The target was an SRPBCC domain-containing protein: MNLLTPLLIMTPAATFAYNASTTRTTFLRETTVSATIKADEAIIWALLTNASDHPRWNSTIASLQGTFAPGEKIVLKSTLEAKRSFKLKVKEFQSAKKLVWGDGKVQRTFTLKNNSDGTVTFTMTERIGGLMFPMHAKYIPSFDDSFNTFAADLKKQIDPIQNKAL

The starting design was an 83-residue minibinder: NDNFDIDDPDEFDRAIMTTYHALMAAERGDDGPAARERIKRLPRAALEGARRHVAAGIDVQFSRELALSATLTLRLYGVPVPN

The two are predicted to dock like this:
Amino acid sequence: MNLLTPLLIMTPAATFAYNASTTRTTFLRETTVSATIKADEAIIWALLTNASDHPRWNSTIASLQGTFAPGEKIVLKSTLEAKRSFKLKVKEFQSAKKLVWGDGKVQRTFTLKNNSDGTVTFTMTERIGGLMFPMHAKYIPSFDDSFNTFAADLKKQIDPIQNKAL
Amino acid sequence: NDNFDIDDPDEFDRAIMTTYHALMAAERGDDGPAARERIKRLPRAALEGARRHVAAGIDVQFSRELALSATLTLRLYGVPVPN
């Protein structure tokens, strides 16, 4: 086994336990991450929907303000684009199942699927696009690393809560 | 200003972003008659620059998508698309 060099380079530090995927068409970019977490979906939902608490545990969100109810406005600052505030509307809210927010060009969707085995599959998707998307697309950073970080931060916050009763 | 040297890469980038911001303002209803006339001119510069880049083999995928976006924008505002 003196091909040790390939074996010594086999992982880039495994910084991300998750593998966000991005697809692009002319007028749309979609980034998705999924994580299966041993948790009660109510605990995951509480973390996702406590807007002002996001910066404490979620290194991808610098601030998040507002009320998570359909038609309500929220204000997001992500750490990826820290100099910009995004004014968004809540488009859907289904307790412990689905949250959608967005504007006319950007939509973020969160879903929780109870697997009936003590785990919940968390999925987060962001769609960005429109007729003018090709004009602006090159100035929009990739979301892949940020999405992996979001999923990792969520799992890291949940694991101690769910494993507390040993 | 709206006079762009599309052979200058920085001027071309400025033409694209000027067009984008003007279209976003129009979509919000934040424009007046003068700004609406700009929207009829601005996508032409973006389209011309994109076509030159395709012909030159420079950034071809981006340039083709930009050309399509600018073409559809001109059609949306009832402006003839140059051949």

All structures and binding effects were predicted by evaluating computer-modelled interfaces, and none was measured.

## Mutant 1: E27W+E65W

Tryptophan replaced two binder glutamates. Glu27, in helix 1, had formed a salt bridge with target Lys105 and touched Met132; Glu65, in helix 3, had paired with target Arg24 and lain against Thr26 and Pro134. The modelled interface deteriorated sharply relative to the starting design, and no reliable pose emerged. Lost charge pairs and added bulk were plausible causes, though neither mutation could be blamed individually.

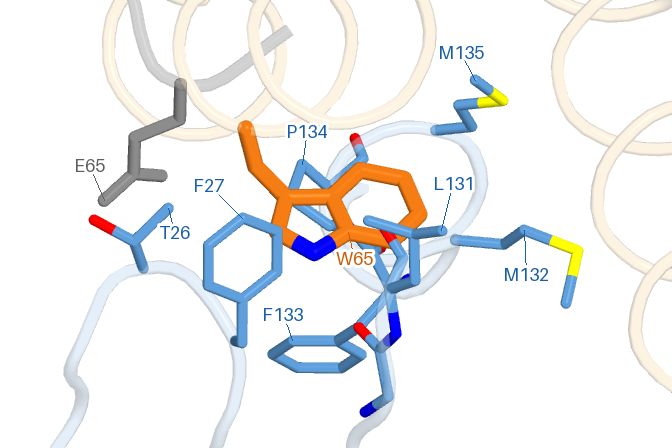
E65W overlaid on the earlier pose near target Thr26, Phe27 and Pro134, with the old side chain gray, the new one orange and target residues blue. Each close-up shows one of several predicted models, with close polar atoms joined by dashes; some don't hold up in repeat predictions, and the text doesn't count them.

## Mutant 2: E65D

Binder Glu65, the partner of target Arg24, was shortened by one methylene group. Predicted affinity increased, and this mutant became the running best. Asp65 kept the salt bridge and the packing against target Thr26 and Pro134, and added a hydrogen bond to Thr26. The shorter side chain probably placed its carboxylate where it could serve both polar partners.

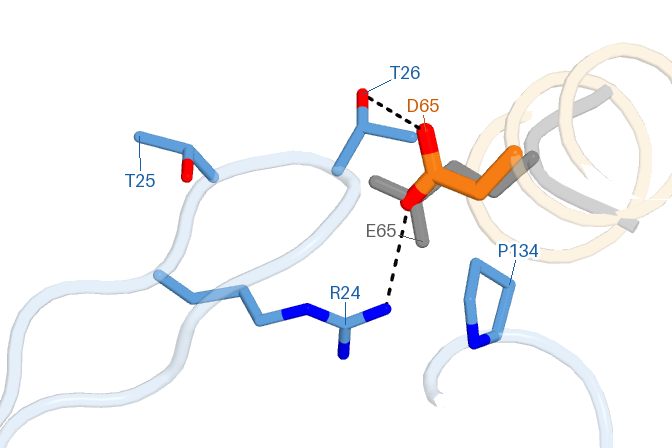
E65D with target Arg24, Thr26 and Pro134.

## Mutant 3: T73F

Thr73, in binder helix 3, had only grazed target Leu131 and Met135. Phenylalanine here was predicted to impair binding severely. The binder could no longer be placed with confidence, suggesting that the space beside these hydrophobic residues was too small for a rigid ring.

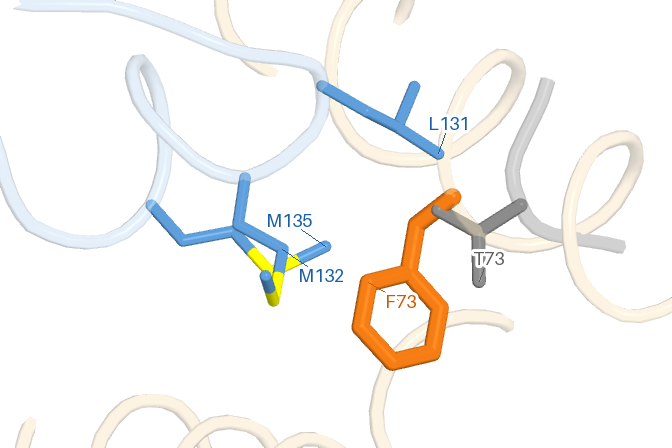
T73F overlaid on the earlier pose, with target Leu131, Met132 and Met135.

## Mutant 4: I16V+A70F

Both binder positions faced target Met135: Ile16 had rested against it from helix 1, while Ala70 had scarcely reached it from helix 3. The modelled interface improved, and both mutations were carried forward. Val16 and Phe70 each contacted Met135. Elsewhere, binder Leu66 gained contact with target Pro134, and binder Thr19 lost contact with Met135. The ring may have filled space around the methionine, but its contribution was not separated from that of the valine.

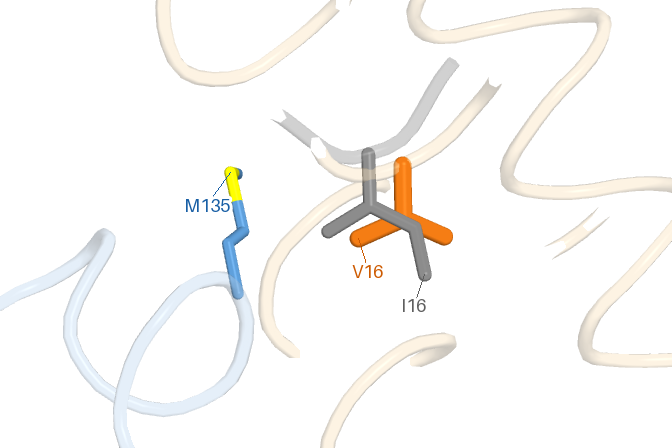
I16V with target Met135.

## Mutant 5: Y20L

Tyr20, in binder helix 1, had lain across target Met132, Met135 and His136. With leucine in its place, predicted affinity decreased. Leu20 reached the same residues, so a change of partners did not explain the result. A broad aromatic face may have suited the methionine sulfurs and histidine ring better than a branched aliphatic group did.

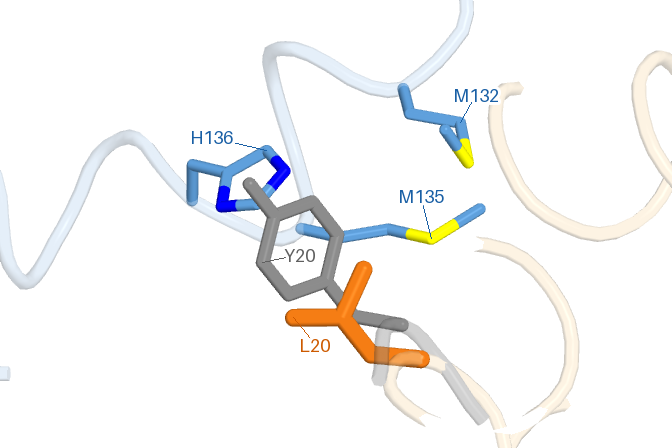
Y20L with target Met132, Met135 and His136.

## Mutant 6: D65T

Threonine replaced binder Asp65, which had paired with target Arg24, hydrogen-bonded to Thr26 and touched Pro134. The modelled interface deteriorated greatly, leaving no dependable pose. Threonine offered similar size and a hydroxyl group but no charge. Since both glutamate and aspartate had supported the interface, the carboxylate was probably the essential feature.

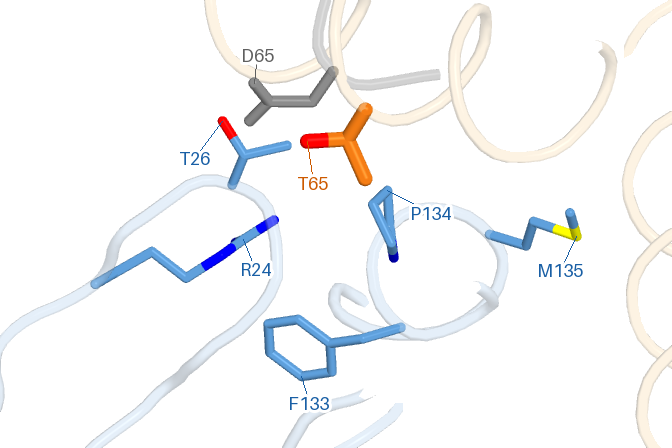
D65T overlaid on the earlier pose, with target Arg24, Thr26 and Pro134.

## Mutant 7: F62E

In the running best, Phe62 of binder helix 3 made only glancing contact with target Pro134 and Lys138. Its mutation to glutamate was predicted to improve binding and was retained. Glu62 formed a salt bridge with Lys138, a residue also engaged by binder Asp13. An underused hydrophobic ring had apparently given way to a charge that complemented its surroundings.

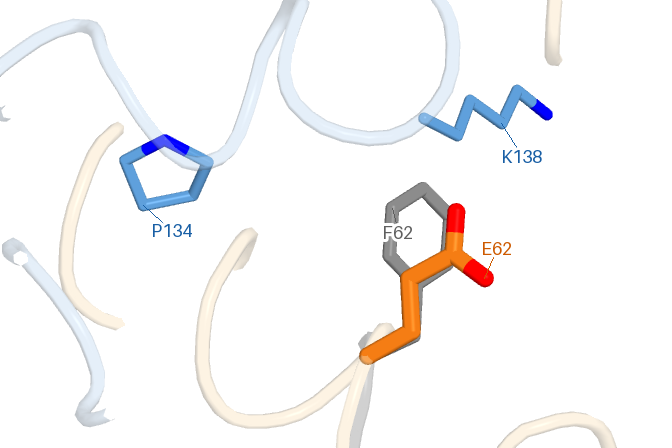
F62E with target Pro134 and Lys138.

## Mutant 8: L23K

Lysine replaced Leu23 in binder helix 1, which had nestled against target Met132 and Met135. Predicted affinity decreased steeply. Lys23 kept only Met132, and binder Glu27 lost both its salt bridge to target Lys105 and its contact with Met132, although binder Thr19 regained Met135. A charge beside the methionines was probably costly to desolvate and disturbed the neighbouring turn of helix.

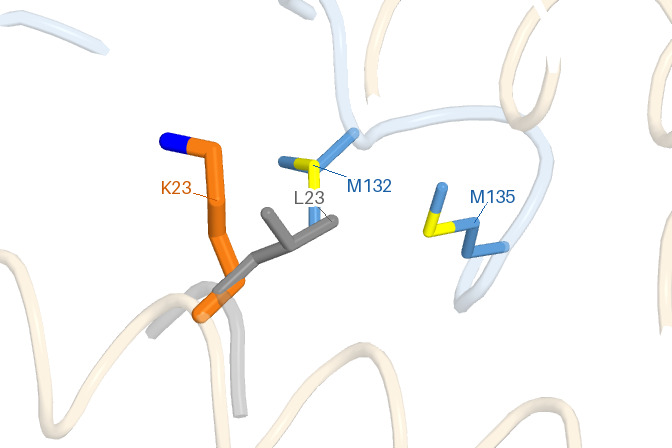
L23K with target Met132 and Met135.

## Mutant 9: T73K

Binder Thr73, at the fringe of target Leu131 and Met135, became lysine. A large decrease in predicted affinity followed. Lys73 reached target Leu131, Met132 and Met135, but the salt bridge between binder Glu27 and target Lys105 disappeared. Taken with T73F, this suggested a site intolerant of larger side chains, here with the added cost of a charge in nonpolar surroundings.

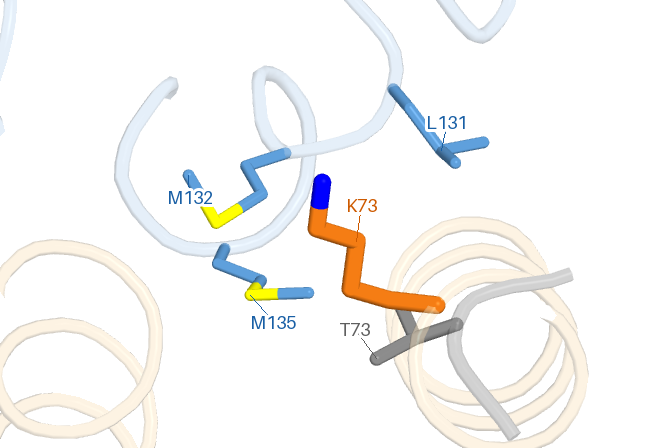
T73K with target Leu131, Met132 and Met135.

## Mutant 10: Y20T+S69I

Binder Tyr20 had covered target Met132, Met135 and His136, while Ser69, in binder helix 3, had hydrogen-bonded to the backbone of target Leu131 and touched Pro134. Together the mutations were predicted to impair binding severely, and the pose became uncertain. Threonine lacked the aromatic surface and isoleucine the hydroxyl; either loss could have been responsible.

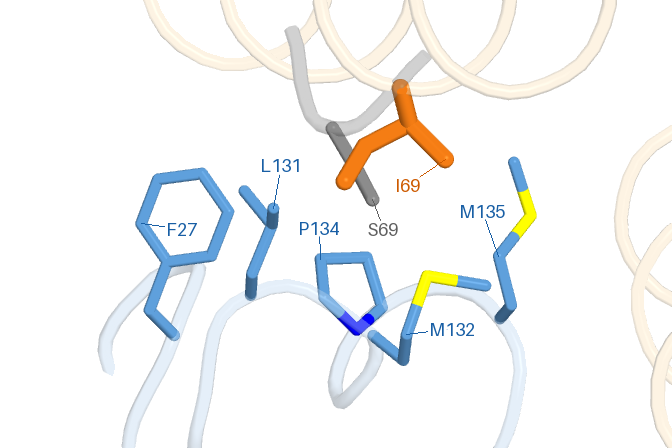
S69I with target Phe27, Leu131 and Pro134.

## Mutant 11: L76M

Methionine replaced Leu76 of binder helix 3, which had just brushed target Leu131. Predicted affinity was essentially unchanged, and the running best kept its leucine. Met76 settled against Leu131, while binder Glu62 lost its salt bridge to target Lys138. The gain and the loss may have cancelled.

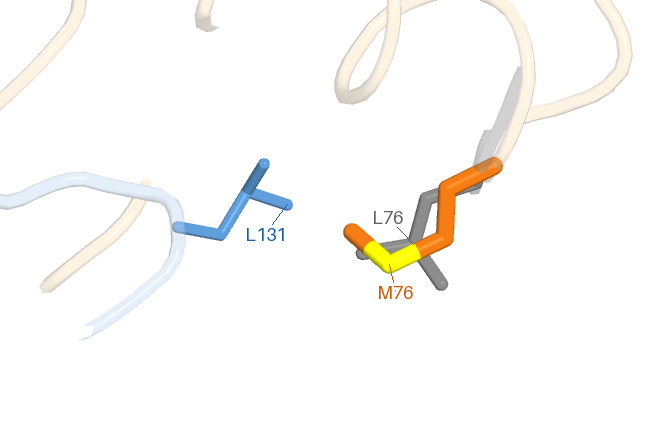
L76M with target Leu131.

## Mutant 12: E62D+L68Y

In binder helix 3, Glu62 had paired with target Lys138, and Leu68 had leaned on target Phe27. With both mutated, the modelled interface deteriorated badly and yielded no trustworthy pose. Aspartate might have fallen short of the lysine, or tyrosine might have crowded Phe27, but neither mutation was tested alone.

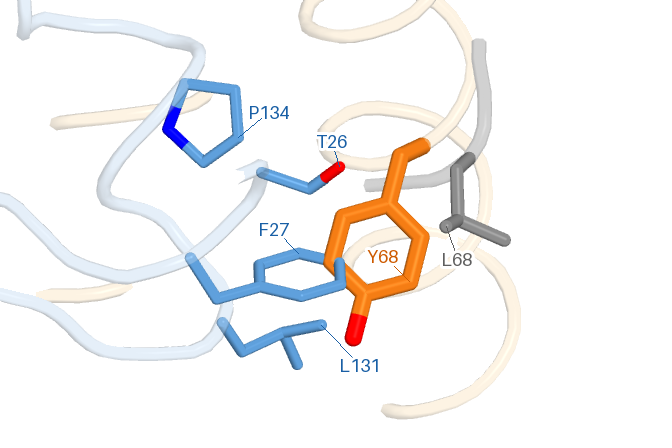
L68Y overlaid on the earlier pose, with target Thr26, Phe27 and Leu131.

## Mutant 13: F70R

Binder Phe70, which had lain against target Met135, was exchanged for arginine. This was predicted to impair binding greatly, and no convincing arrangement of the complex was found. Both alanine and phenylalanine had been accommodated here, so the likely problem was a charged group beside the hydrophobic methionine.

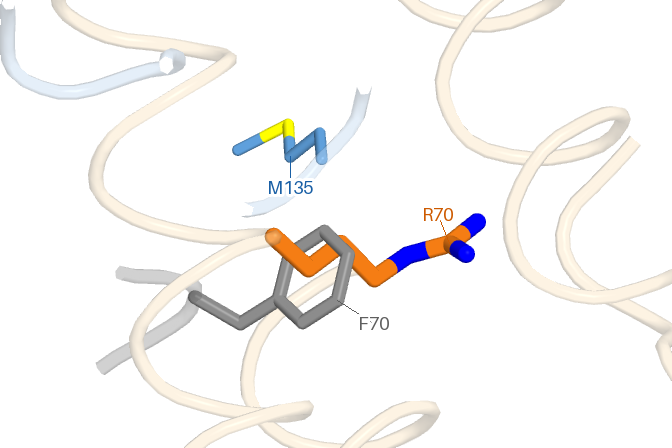
F70R overlaid on the earlier pose, with target Met135.

## Mutant 14: E27P

Proline replaced binder Glu27, which had bridged to target Lys105 and touched Met132. Predicted affinity decreased. Pro27 made no persistent contact with the target. Losing those interactions probably accounted for the decline, although proline, lacking a backbone amide hydrogen, may also have unsettled helix 1.

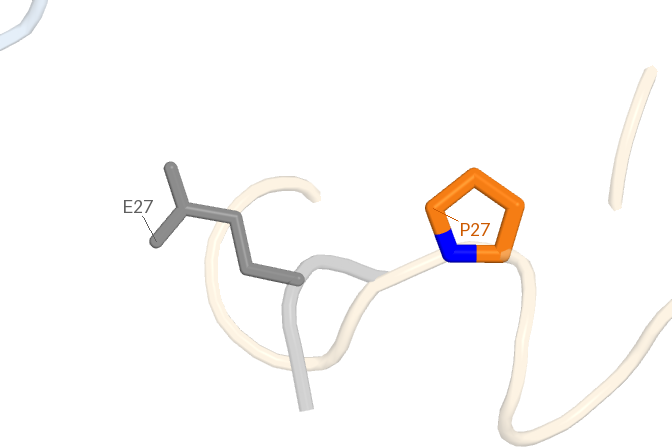
E27P with the old binder overlaid on the new pose and no target residue near enough to be drawn.

## Mutant 15: L68F+S69T

Binder Leu68 had contacted target Phe27, and its neighbour Ser69 had engaged target Pro134 and the Leu131 backbone. The modelled interface deteriorated sharply when both were enlarged. Yet Phe68 still met Phe27, and Thr69 kept the hydrogen bond and the Pro134 contact while adding target Phe27 and Met135. Only the contact between binder Asp65 and target Pro134 was lost. These changes did not explain so large a decline, though crowding was possible.

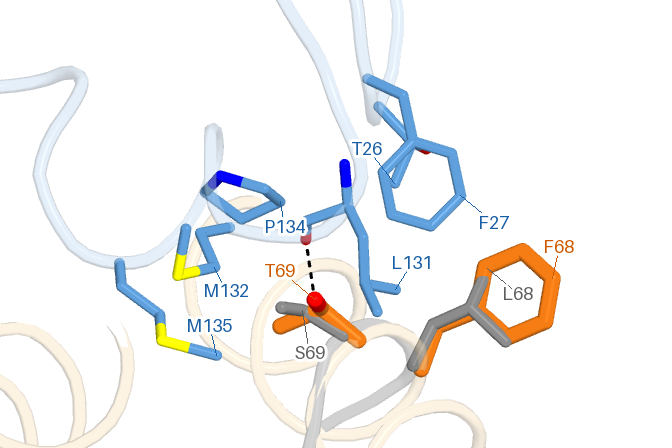
L68F+S69T with target Phe27, Leu131, Pro134 and Met135.

## Mutant 16: Y20F+D65W

Binder Tyr20, lying on target Met132, Met135 and His136, lost its hydroxyl, while tryptophan replaced Asp65, the partner of target Arg24 and Thr26. Predicted affinity decreased greatly, and the binder's position could not be established. The earlier D65T result made loss of the carboxylate the likelier cause, but the effect of Y20F alone remained unknown.

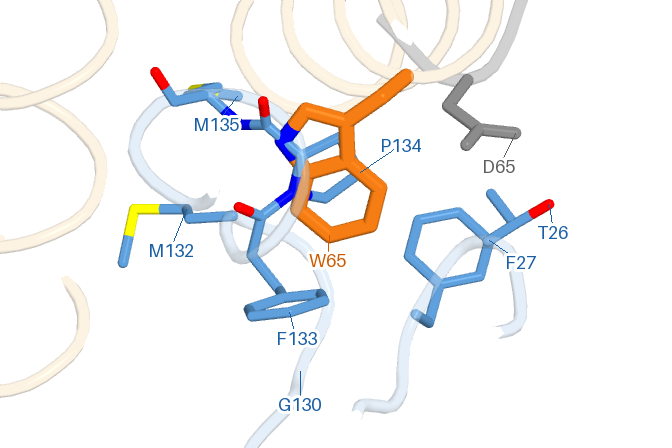
D65W overlaid on the earlier pose, with target Thr26, Phe27 and Pro134.

## What the predictions favored

Mutant 7 was the best design overall. It carried I16V+F62E+E65D+A70F, and its confidently modelled interface was greatly improved over the start.

Its sequence was: NDNFDIDDPDEFDRAVMTTYHALMAAERGDDGPAARERIKRLPRAALEGARRHVAAGIDVQESRDLALSFTLTLRLYGVPVPN

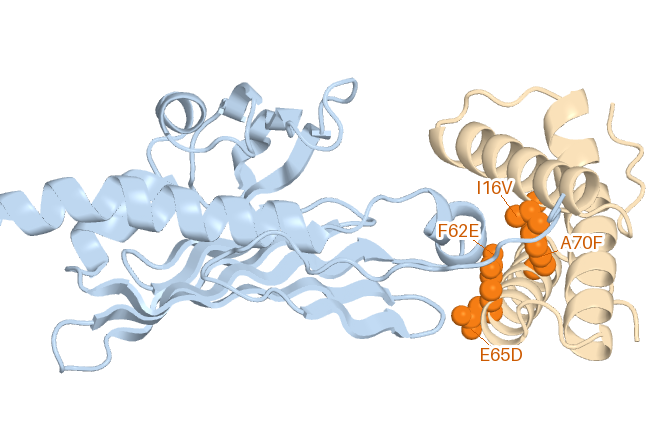
The final complex, with the target pale blue, the binder pale orange and the side chains of I16V+F62E+E65D+A70F as orange spheres.

The predictions favored a largely nonpolar face, built from two helices, around target Leu131, Met132, Pro134 and Met135. Binder Val16, Tyr20, Leu23, Leu66 and Phe70 surrounded Met135, with tyrosine preferred to leucine at position 20. Binder Met17 extended this face to target His136 and Tyr139, and binder Met24 met target Met132. Binder Leu68 and Leu72 covered target Phe27, while the small hydroxyl side chain of binder Ser69 reached the Leu131 backbone.

Around that core, the models favored acidic binder residues opposite the target's positive charges: Asp13 and Glu62 for Lys138, Glu27 for Lys105, and Asp65, in preference to glutamate, for Arg24. They disfavored removing the acid at binder position 65, placing proline at 27, introducing positive charge at 23, 70 or 73, and adding bulk at 73. Larger residues at 68 and 69 also fared poorly, although they were tested only in double mutants.